# A nanobody against a PqqA binding protein from Acetobacteraceae

Target sequence: MTPLTEQDSPGFTRGYRLQHDKVRDQWLIQAPERALIADPIAAIVLQLLDGKRSVASIIDELCSRFDAPRETIAHDVMALLSGLIEKRVLRL

Starting nanobody (VHH): QVQLVESGGGLVQAGGSLRLSCAASGFKNDILEMAWYRQAPGKEREWVAAIYGDSGSTKYADSVKGRFTISRDNAKNTVYLQMNSLKPEDTAVYYCYVRAWRQYWGQGTQVTVSA

Co-folded model of the target and the binder:
């Protein structure tokens, strides 16, 4: 399995999508047979995925929106996305 | 640099009211959550109320529902806790909490409710 890089453009694996539960005001990762509650930071990152946009571009946008060093945001985003790719929620 | 400054604590008689404020500075545009926690002597810190950045939705601990109201002024990046019908059990140090990319805590403000 090739390690994720900032030049990659991951997207959701078929059958997975991000969904907003408006009643509870929480984000869910909708899987084929279940839904998983997404952490608020995870939800923000996942809303920026479209399979075409690079991880670097996503990180740069988050740096303009949040008060944290780029290296912190990049580390957290890469860890999140790599973990979801390992679980086959996301694909390269 | 990020700062959270709480104010509005003090001594009040049971049945009275107080309004806590927490001014948040040093944040860019996105704050995901602002909340209040409290810690009474000899007890663990407990969540009291939260307001969420995207929707403005609010949630409350059962022990304060109907008595406390959390609100915010986005222009000032300030969160408020209006505390009505105060009870001696509400005596605690109240802490402001902000979640952006990281989590931030204020220094706390003392609320004392006398019988």
């Amino acid at each position: 399995m090739t390690p994720l890089t900032e030049q990659d453009s991951p997207g959701f694996t078929r059958g997975y999508r991000l969904q907003h539960d408006k009643v509870r005001d929480q984000w869910l990762i909708q899987a084929p047979e279940r839904a998983l509650i997404a952490d608020p930071i995870a939800a923000i990152v996942l809303q920026l995925l479209d399979g075409k946009r690079s991880v670097a571009s996503i990180i740069d946008e988050l740096c303009s929106r949040f008060d944290a060093p780029r290296e912190t945001i990049a580390h957290d985003v890469m860890a999140l996305l790599s973990g979801l790719i390992e679980k086959r929620v996301l694909r390269l | 640099q990020v700062q959270l400054v709480e104010s509005g604590g003090g001594l009040v008689q049971a049945g009275g009211s107080l309004r806590l404020s927490c001014a948040a500075s040093g944040f860019k545009n996105d704050i995901l959550e602002m909340a209040w926690y409290r810690q009474a002597p000899g007890k663990e810190r407990e969540w009291v109320a939260a307001i969420y950045g995207d929707s403005g939705s609010t949630k409350y601990a059962d022990s304060v529902k109907g008595r406390f109201t959390i609100s915010r002024d986005n222009a000032k990046n300030t969160v408020y806790l209006q505390m009505n019908s105060l009870k001696p059990e509400d005596t605690a140090v109240y802490y402001c909490y902000v979640r952006a990319w990281r989590q931030y805590w204020g220094q706390g403000t003392q609320v004392t409710v006398s019988a």

The site on this PqqA binding protein includes a nonpolar patch formed by the helical residues Pro40, Ile41, Ile44, Leu62, Ile73 and Val77 together with Phe66, in a loop. Arg65, Asp67 and Asp76 add charges, while a separate stretch from His20 to Trp27 presents Asp25. Both chains are numbered sequentially, without an antibody numbering scheme.

The starting binder meets the region around target Phe66 with its CDR1 and CDR3 loops and reaches Asp25 with CDR2. Each design is compared with its parent, the best design up to that point. All structures and effects on binding here come from computation, not experiment.

## K28L and R102M

Binder Lys28 hydrogen-bonds to the target backbone at Cys63 and Phe66 and lies along Arg65, Phe66 and Asp67, while binder Arg102 hydrogen-bonds to target Thr72. With leucine and methionine in their places, the design is a far poorer predicted binder. No reliable binding geometry emerges. Losing hydrogen-bond donors and positive charge is a plausible cause, though the two swaps cannot be separated.

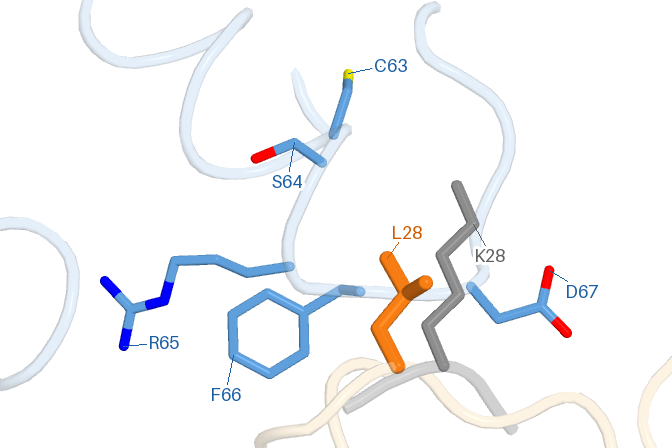
K28L is shown beside target residues Cys63 to Asp67, with the old side chain in gray, the new one in orange and the target in blue. Dashes in these pictures mark polar contacts in a single prediction; the text goes by what most predictions agree on, which may be fewer bonds.

## N29S and R102G

Serine replaces binder Asn29, which only grazes target Ser64 and Arg65, and glycine replaces binder Arg102, the partner of target Thr72. The design ranks far lower than the parent, and its placement is uncertain. Glycine may loosen CDR3 as well as remove a contact, but the serine could also contribute.

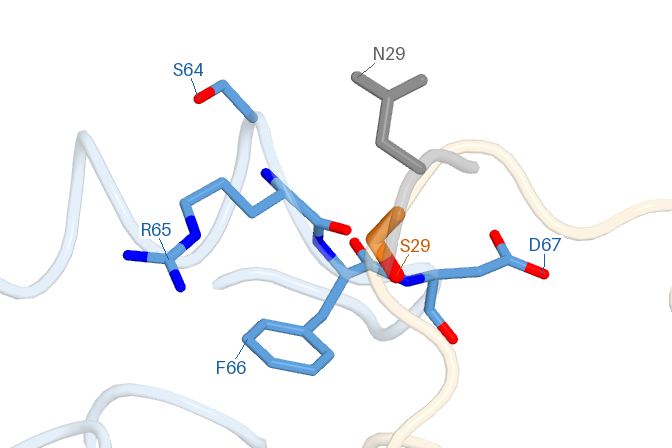
N29S is overlaid on the parent's pose near target Ser64 to Asp67.

## L32S

Leu32, in the binder's CDR1, rests against target Ile41, Ile44 and Phe66. Swapping it for serine is predicted to destabilize the complex severely. The binder no longer has a well-defined position, probably because a small hydroxyl side chain makes a poor cover for these hydrophobic residues.

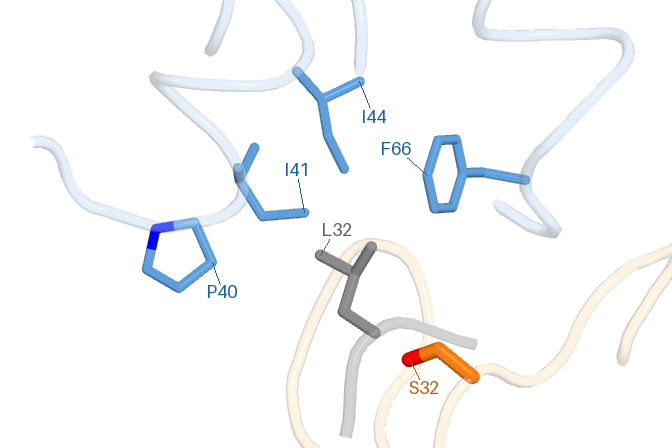
L32S is shown with target Pro40, Ile41, Ile44 and Phe66.

## S55M and R99F

Binder Ser55, which hydrogen-bonds to target Asp25, becomes methionine, and binder Arg99, in marginal contact with target Asp39 and Ile41, becomes phenylalanine. The pair is expected to enhance affinity, and this design becomes the parent.

Met55 lies against target His20 and Asp25, and Phe99 against Ile41. Binder Ser57 and Arg102 gain contact with target Asp25 and Ala68, respectively, although Lys28 loses its hydrogen bond to target Phe66 and Leu32 its contact with Ile41. Added nonpolar packing may explain the gain, which could come from either swap or both.

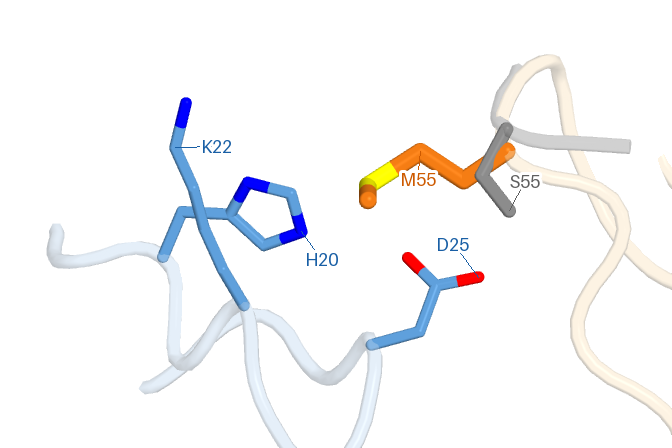
S55M is shown with target His20, Lys22 and Asp25.

## A100M

Ala100, in the binder's CDR3, lightly brushes target Phe66 and Asp67. Methionine here is computed to be highly unfavorable, and no dependable model of the complex results. A light contact need not mean spare room: the longer side chain may crowd the target loop or displace neighboring binder Trp101.

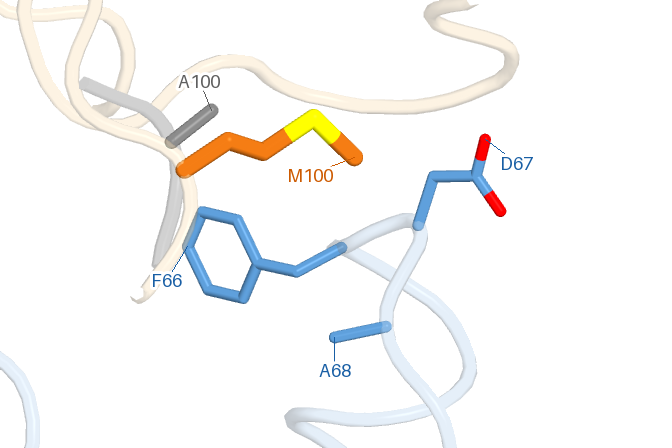
A100M is shown beside target Phe66, Asp67 and Ala68.

## F99W

This swap enlarges the ring of binder Phe99, which leans on target Ile41, to that of tryptophan. The design ranks lower than the parent. Trp99 still meets Ile41 and finds no new partner, so the contacts do not explain the decline.

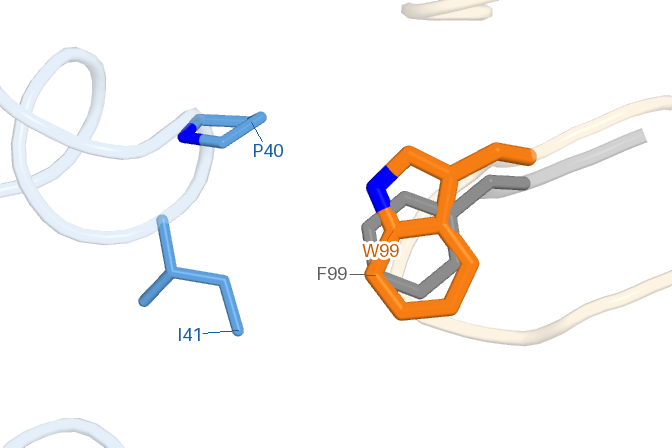
F99W is shown next to target Pro40 and Ile41.

## Y52N and W101L

Binder Tyr52 has only a glancing contact with target Asp25. Binder Trp101 sits among target Ile41, Leu62, Phe66, Ala68, Ile73, Asp76 and Val77 and hydrogen-bonds to Asp76. Changing them to asparagine and leucine gives a much poorer predicted binder, with no trustworthy docked arrangement. Leucine has neither the breadth of the indole ring nor its NH donor, which makes W101L the likelier cause, although it is not tested alone.

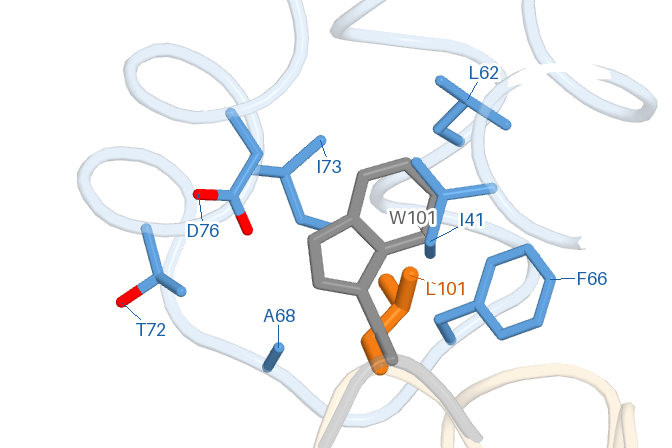
W101L is laid onto the parent's pose among target residues including Ile41, Leu62, Phe66, Ile73 and Asp76.

## K28Y and M55H

In the parent, Lys28 hydrogen-bonds to the backbone of target Cys63 and contacts Phe66 and Asp67, while Met55 touches target His20 and Asp25. Tyrosine and histidine at these binder positions are expected to reduce affinity sharply. The new contacts cannot be assigned. A rigid ring probably cannot mimic lysine's reach to the backbone, and the histidine may carry its own cost.

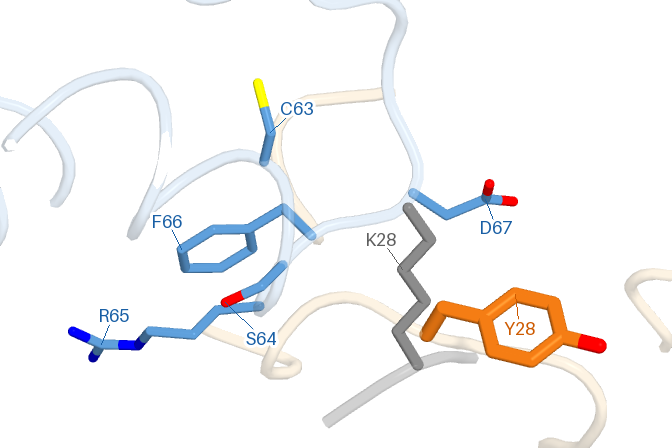
K28Y is superimposed on the parent's pose alongside target Cys63 to Asp67.

## S57Y and W101M

Tyrosine replaces binder Ser57, which touches and hydrogen-bonds to target Asp25, and methionine replaces binder Trp101 in the target's nonpolar patch. The design ranks far below the parent and finds no convincing orientation. Flexible methionine is probably a poor substitute for a broad, flat ring, and tyrosine may be too large beside Asp25.

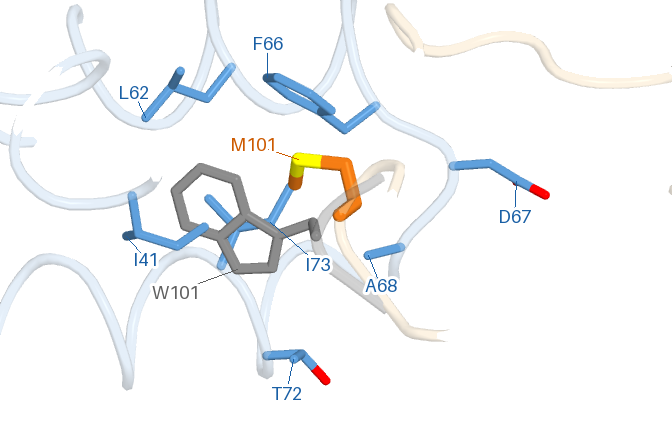
W101M is placed on the parent's pose, with target residues including Ile41, Leu62, Phe66 and Ile73.

## L32P

Binder Leu32, now in contact with target Ile44 and Phe66, is swapped for proline. The change is computed to be unfavorable.

Pro32 keeps only Phe66, and binder Asp30 loses both its backbone hydrogen bond with target Arg65 and its contact with Phe66. There are gains too: Lys28 bonds to the target's Phe66 backbone again, and Phe99 and Trp101 reach target Pro40 and Val45, respectively. Proline's short reach and constrained backbone appear to cost CDR1 more than these return.

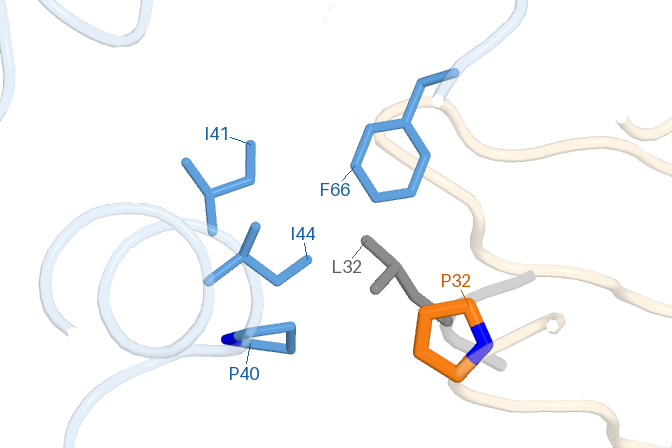
L32P is shown facing target Pro40, Ile41, Ile44 and Phe66.

## G56Y

Gly56, in the binder's CDR2, lies at the fringe of target Asp25. With tyrosine here, the design is a better predicted binder and takes over as the parent.

Tyr56 itself scarcely meets Asp25, but its neighbors form new hydrogen bonds: Tyr52 to the backbone of target Arg24, and the backbones of Asp54 and Met55 to target Asp25. The benefit seems indirect, perhaps because replacing a flexible glycine favors a loop shape suited to the target.

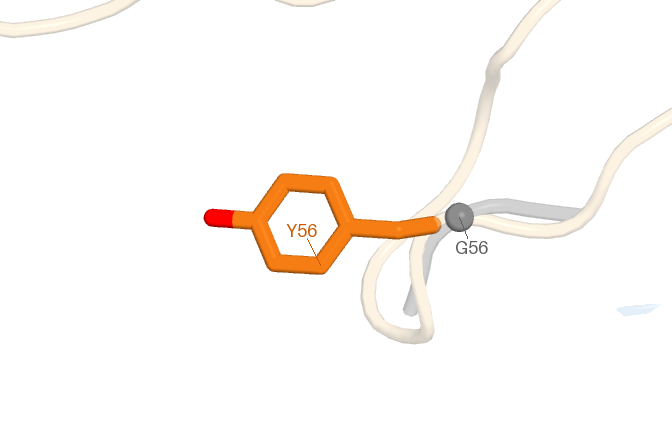
G56Y is shown with no target residue close enough to be drawn.

## L32I and Y56A

Binder Leu32, against target Ile44 and Phe66, becomes isoleucine, and binder Tyr56, at the edge of target Asp25, becomes alanine. Together the swaps are predicted to destabilize the complex.

Ile32 keeps leucine's partners, while Ala56 makes no lasting contact. Binder Tyr52 and Asp54 lose their hydrogen bonds to target Arg24 and Asp25, and Met55 loses a contact with target Lys22. These losses cluster in CDR2, suggesting that alanine does not support the loop as tyrosine does, though isoleucine may share responsibility.

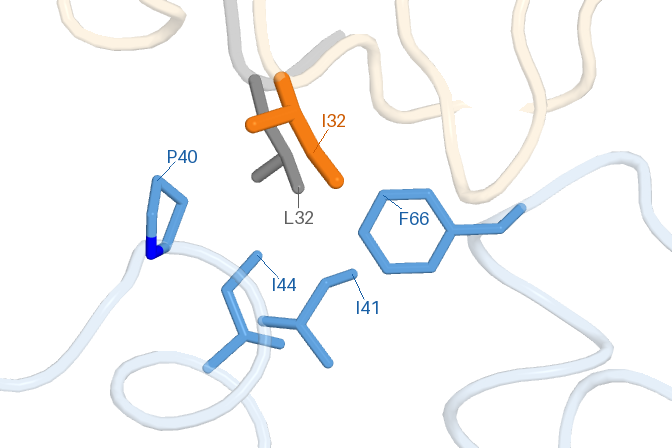
L32I is shown near target Pro40, Ile41, Ile44 and Phe66.

## L32F and F99Y

Phenylalanine replaces binder Leu32 next to target Ile44 and Phe66, and tyrosine replaces binder Phe99 next to target Ile41. The design ranks higher, and both swaps are carried forward in the new parent.

Phe32 spans target Pro40, Ile41, Ile44 and Phe66, while Tyr99 shifts to Pro40. Binder Asn29 gives up a hydrogen bond to the backbone of target Ser64, and Trp101 a contact with target Val45. Broader coverage of the hydrophobic surface plausibly outweighs these losses, but neither swap can be credited alone.

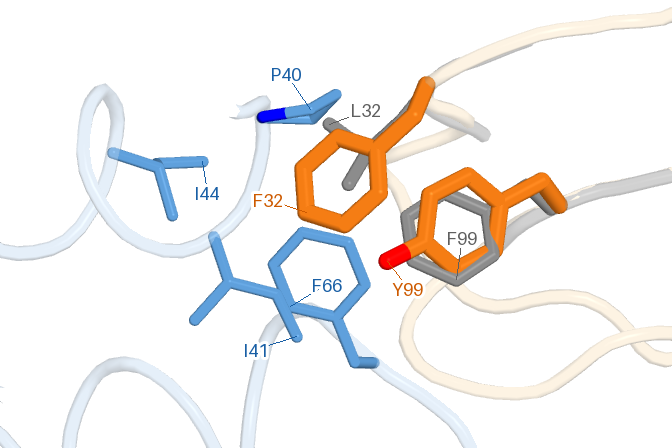
L32F and F99Y are shown with target Pro40, Ile41, Ile44 and Phe66.

## K28W

Binder Lys28 runs along target Arg65, Phe66 and Asp67 and hydrogen-bonds to the backbone at Cys63 and Phe66. Tryptophan in its place is expected to reduce affinity greatly, leaving the binding mode unresolved. This single swap shows that the position matters in its own right. Lysine's slender chain and terminal amine probably suit the backbone carbonyls in a way that leucine, tyrosine and tryptophan do not.

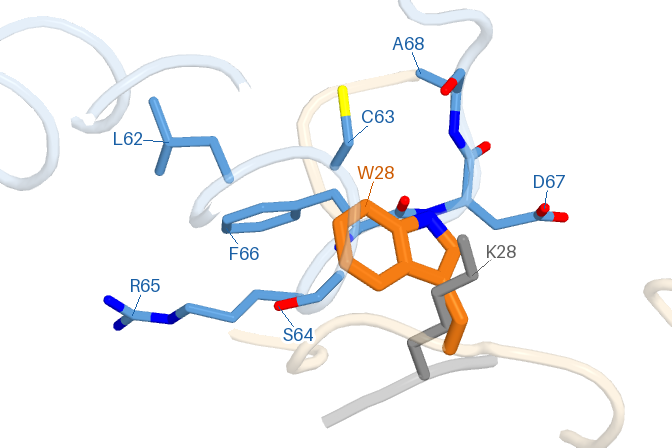
K28W is overlaid on the parent's pose beside target Leu62 to Ala68.

## D30Y and W101V

Binder Asp30 contacts target Arg65 and Phe66, forming both a salt bridge and a backbone hydrogen bond with Arg65. It becomes tyrosine, while binder Trp101, in the nonpolar patch, becomes valine. The combination is computed to be strongly unfavorable, and the binder cannot be placed with certainty. Losing the charge pair or most of the large side chain could each account for this.

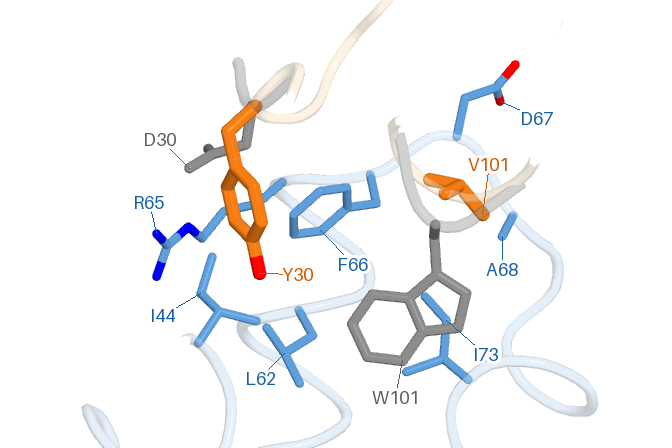
W101V and D30Y are laid onto the parent's pose near target residues including Leu62, Arg65, Phe66 and Ile73.

## A100F and W101E

Binder Ala100, which just reaches target Phe66, becomes phenylalanine, and binder Trp101, the hydrogen-bond partner of target Asp76, becomes glutamate. The result is a far poorer predicted binder with no settled geometry. Glutamate would bring a negative charge among hydrophobic residues and close to Asp76, while phenylalanine may crowd the loop, as proposed for methionine at that position.

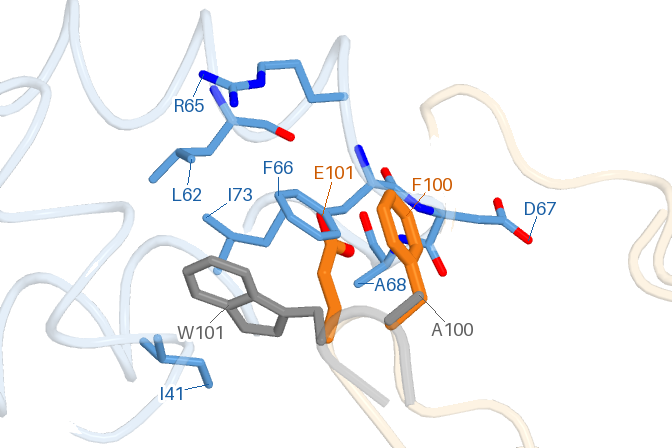
W101E and A100F are superimposed on the parent's pose among target residues including Ile41, Leu62, Phe66 and Ile73.

## S57V and Y104H

Binder Ser57 hydrogen-bonds to target Asp25, and binder Tyr104, in CDR3, to the backbone of target Asp67. With valine and histidine in their places, the design ranks much lower than the parent.

Val57 still touches Asp25 but cannot hydrogen-bond to it, and His104 hardly reaches Asp67. Binder Lys28 also loses its bond to target Phe66 and its contact with Asp67, and Asp30 its backbone bond with target Arg65. Removing one or both hydroxyl groups may unsettle the binder enough to disturb CDR1.

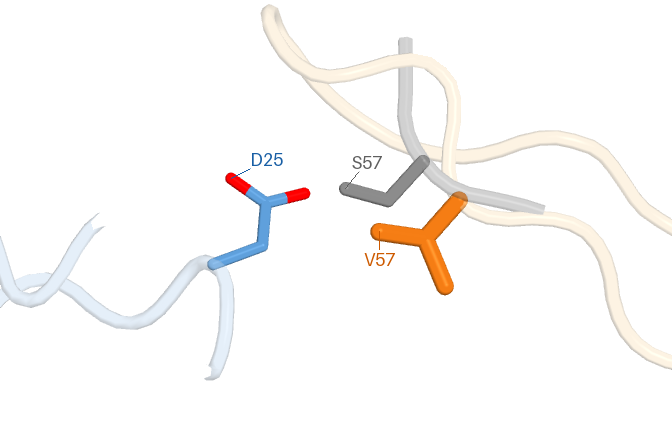
S57V is shown beside target Asp25.

## L32F, S55M, G56Y and R99Y together

The best design overall comes from the L32F and F99Y step and retains S55M and G56Y. It is a far better predicted binder than the starting nanobody, and its interface is modelled with confidence.

Final sequence: QVQLVESGGGLVQAGGSLRLSCAASGFKNDIFEMAWYRQAPGKEREWVAAIYGDMYSTKYADSVKGRFTISRDNAKNTVYLQMNSLKPEDTAVYYCYVYAWRQYWGQGTQVTVSA

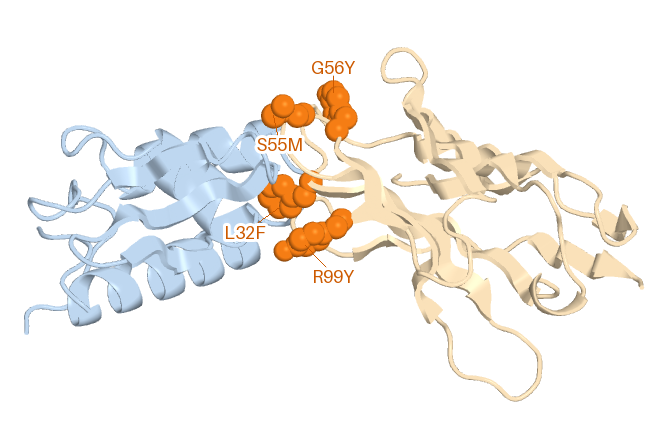
The whole final complex shows the target in pale blue and the binder in pale orange, with side chains that differ from the start as orange spheres.

## What the target wants from a binder

The predictions favor an aromatic center. Binder Trp101 covers the patch around target Leu62, Phe66 and Ile73 and bonds to Asp76. Every design that replaces it ranks far lower, although each carries a second swap. Nearby, binder Phe32 and Tyr99 are favored as a pair over target Pro40, Ile41 and Ile44.

Around this center, they favor keeping the binder's polar contacts: Lys28 to the target backbone at Cys63 and Phe66, Asp30 to Arg65, and the hydroxyls of Ser57 and Tyr104 to Asp25 and the Asp67 backbone. Of these, only Lys28 is tested alone. In CDR2, Met55 adds packing near target His20, and Tyr56 appears to help through loop shape.

The computed results argue against serine or proline at binder position 32, tryptophan at 99 and bulky side chains at 100. They also disfavor trading Lys28 for a nonpolar or aromatic residue and, on the evidence of paired swaps, shrinking or charging Trp101 or giving up Arg102.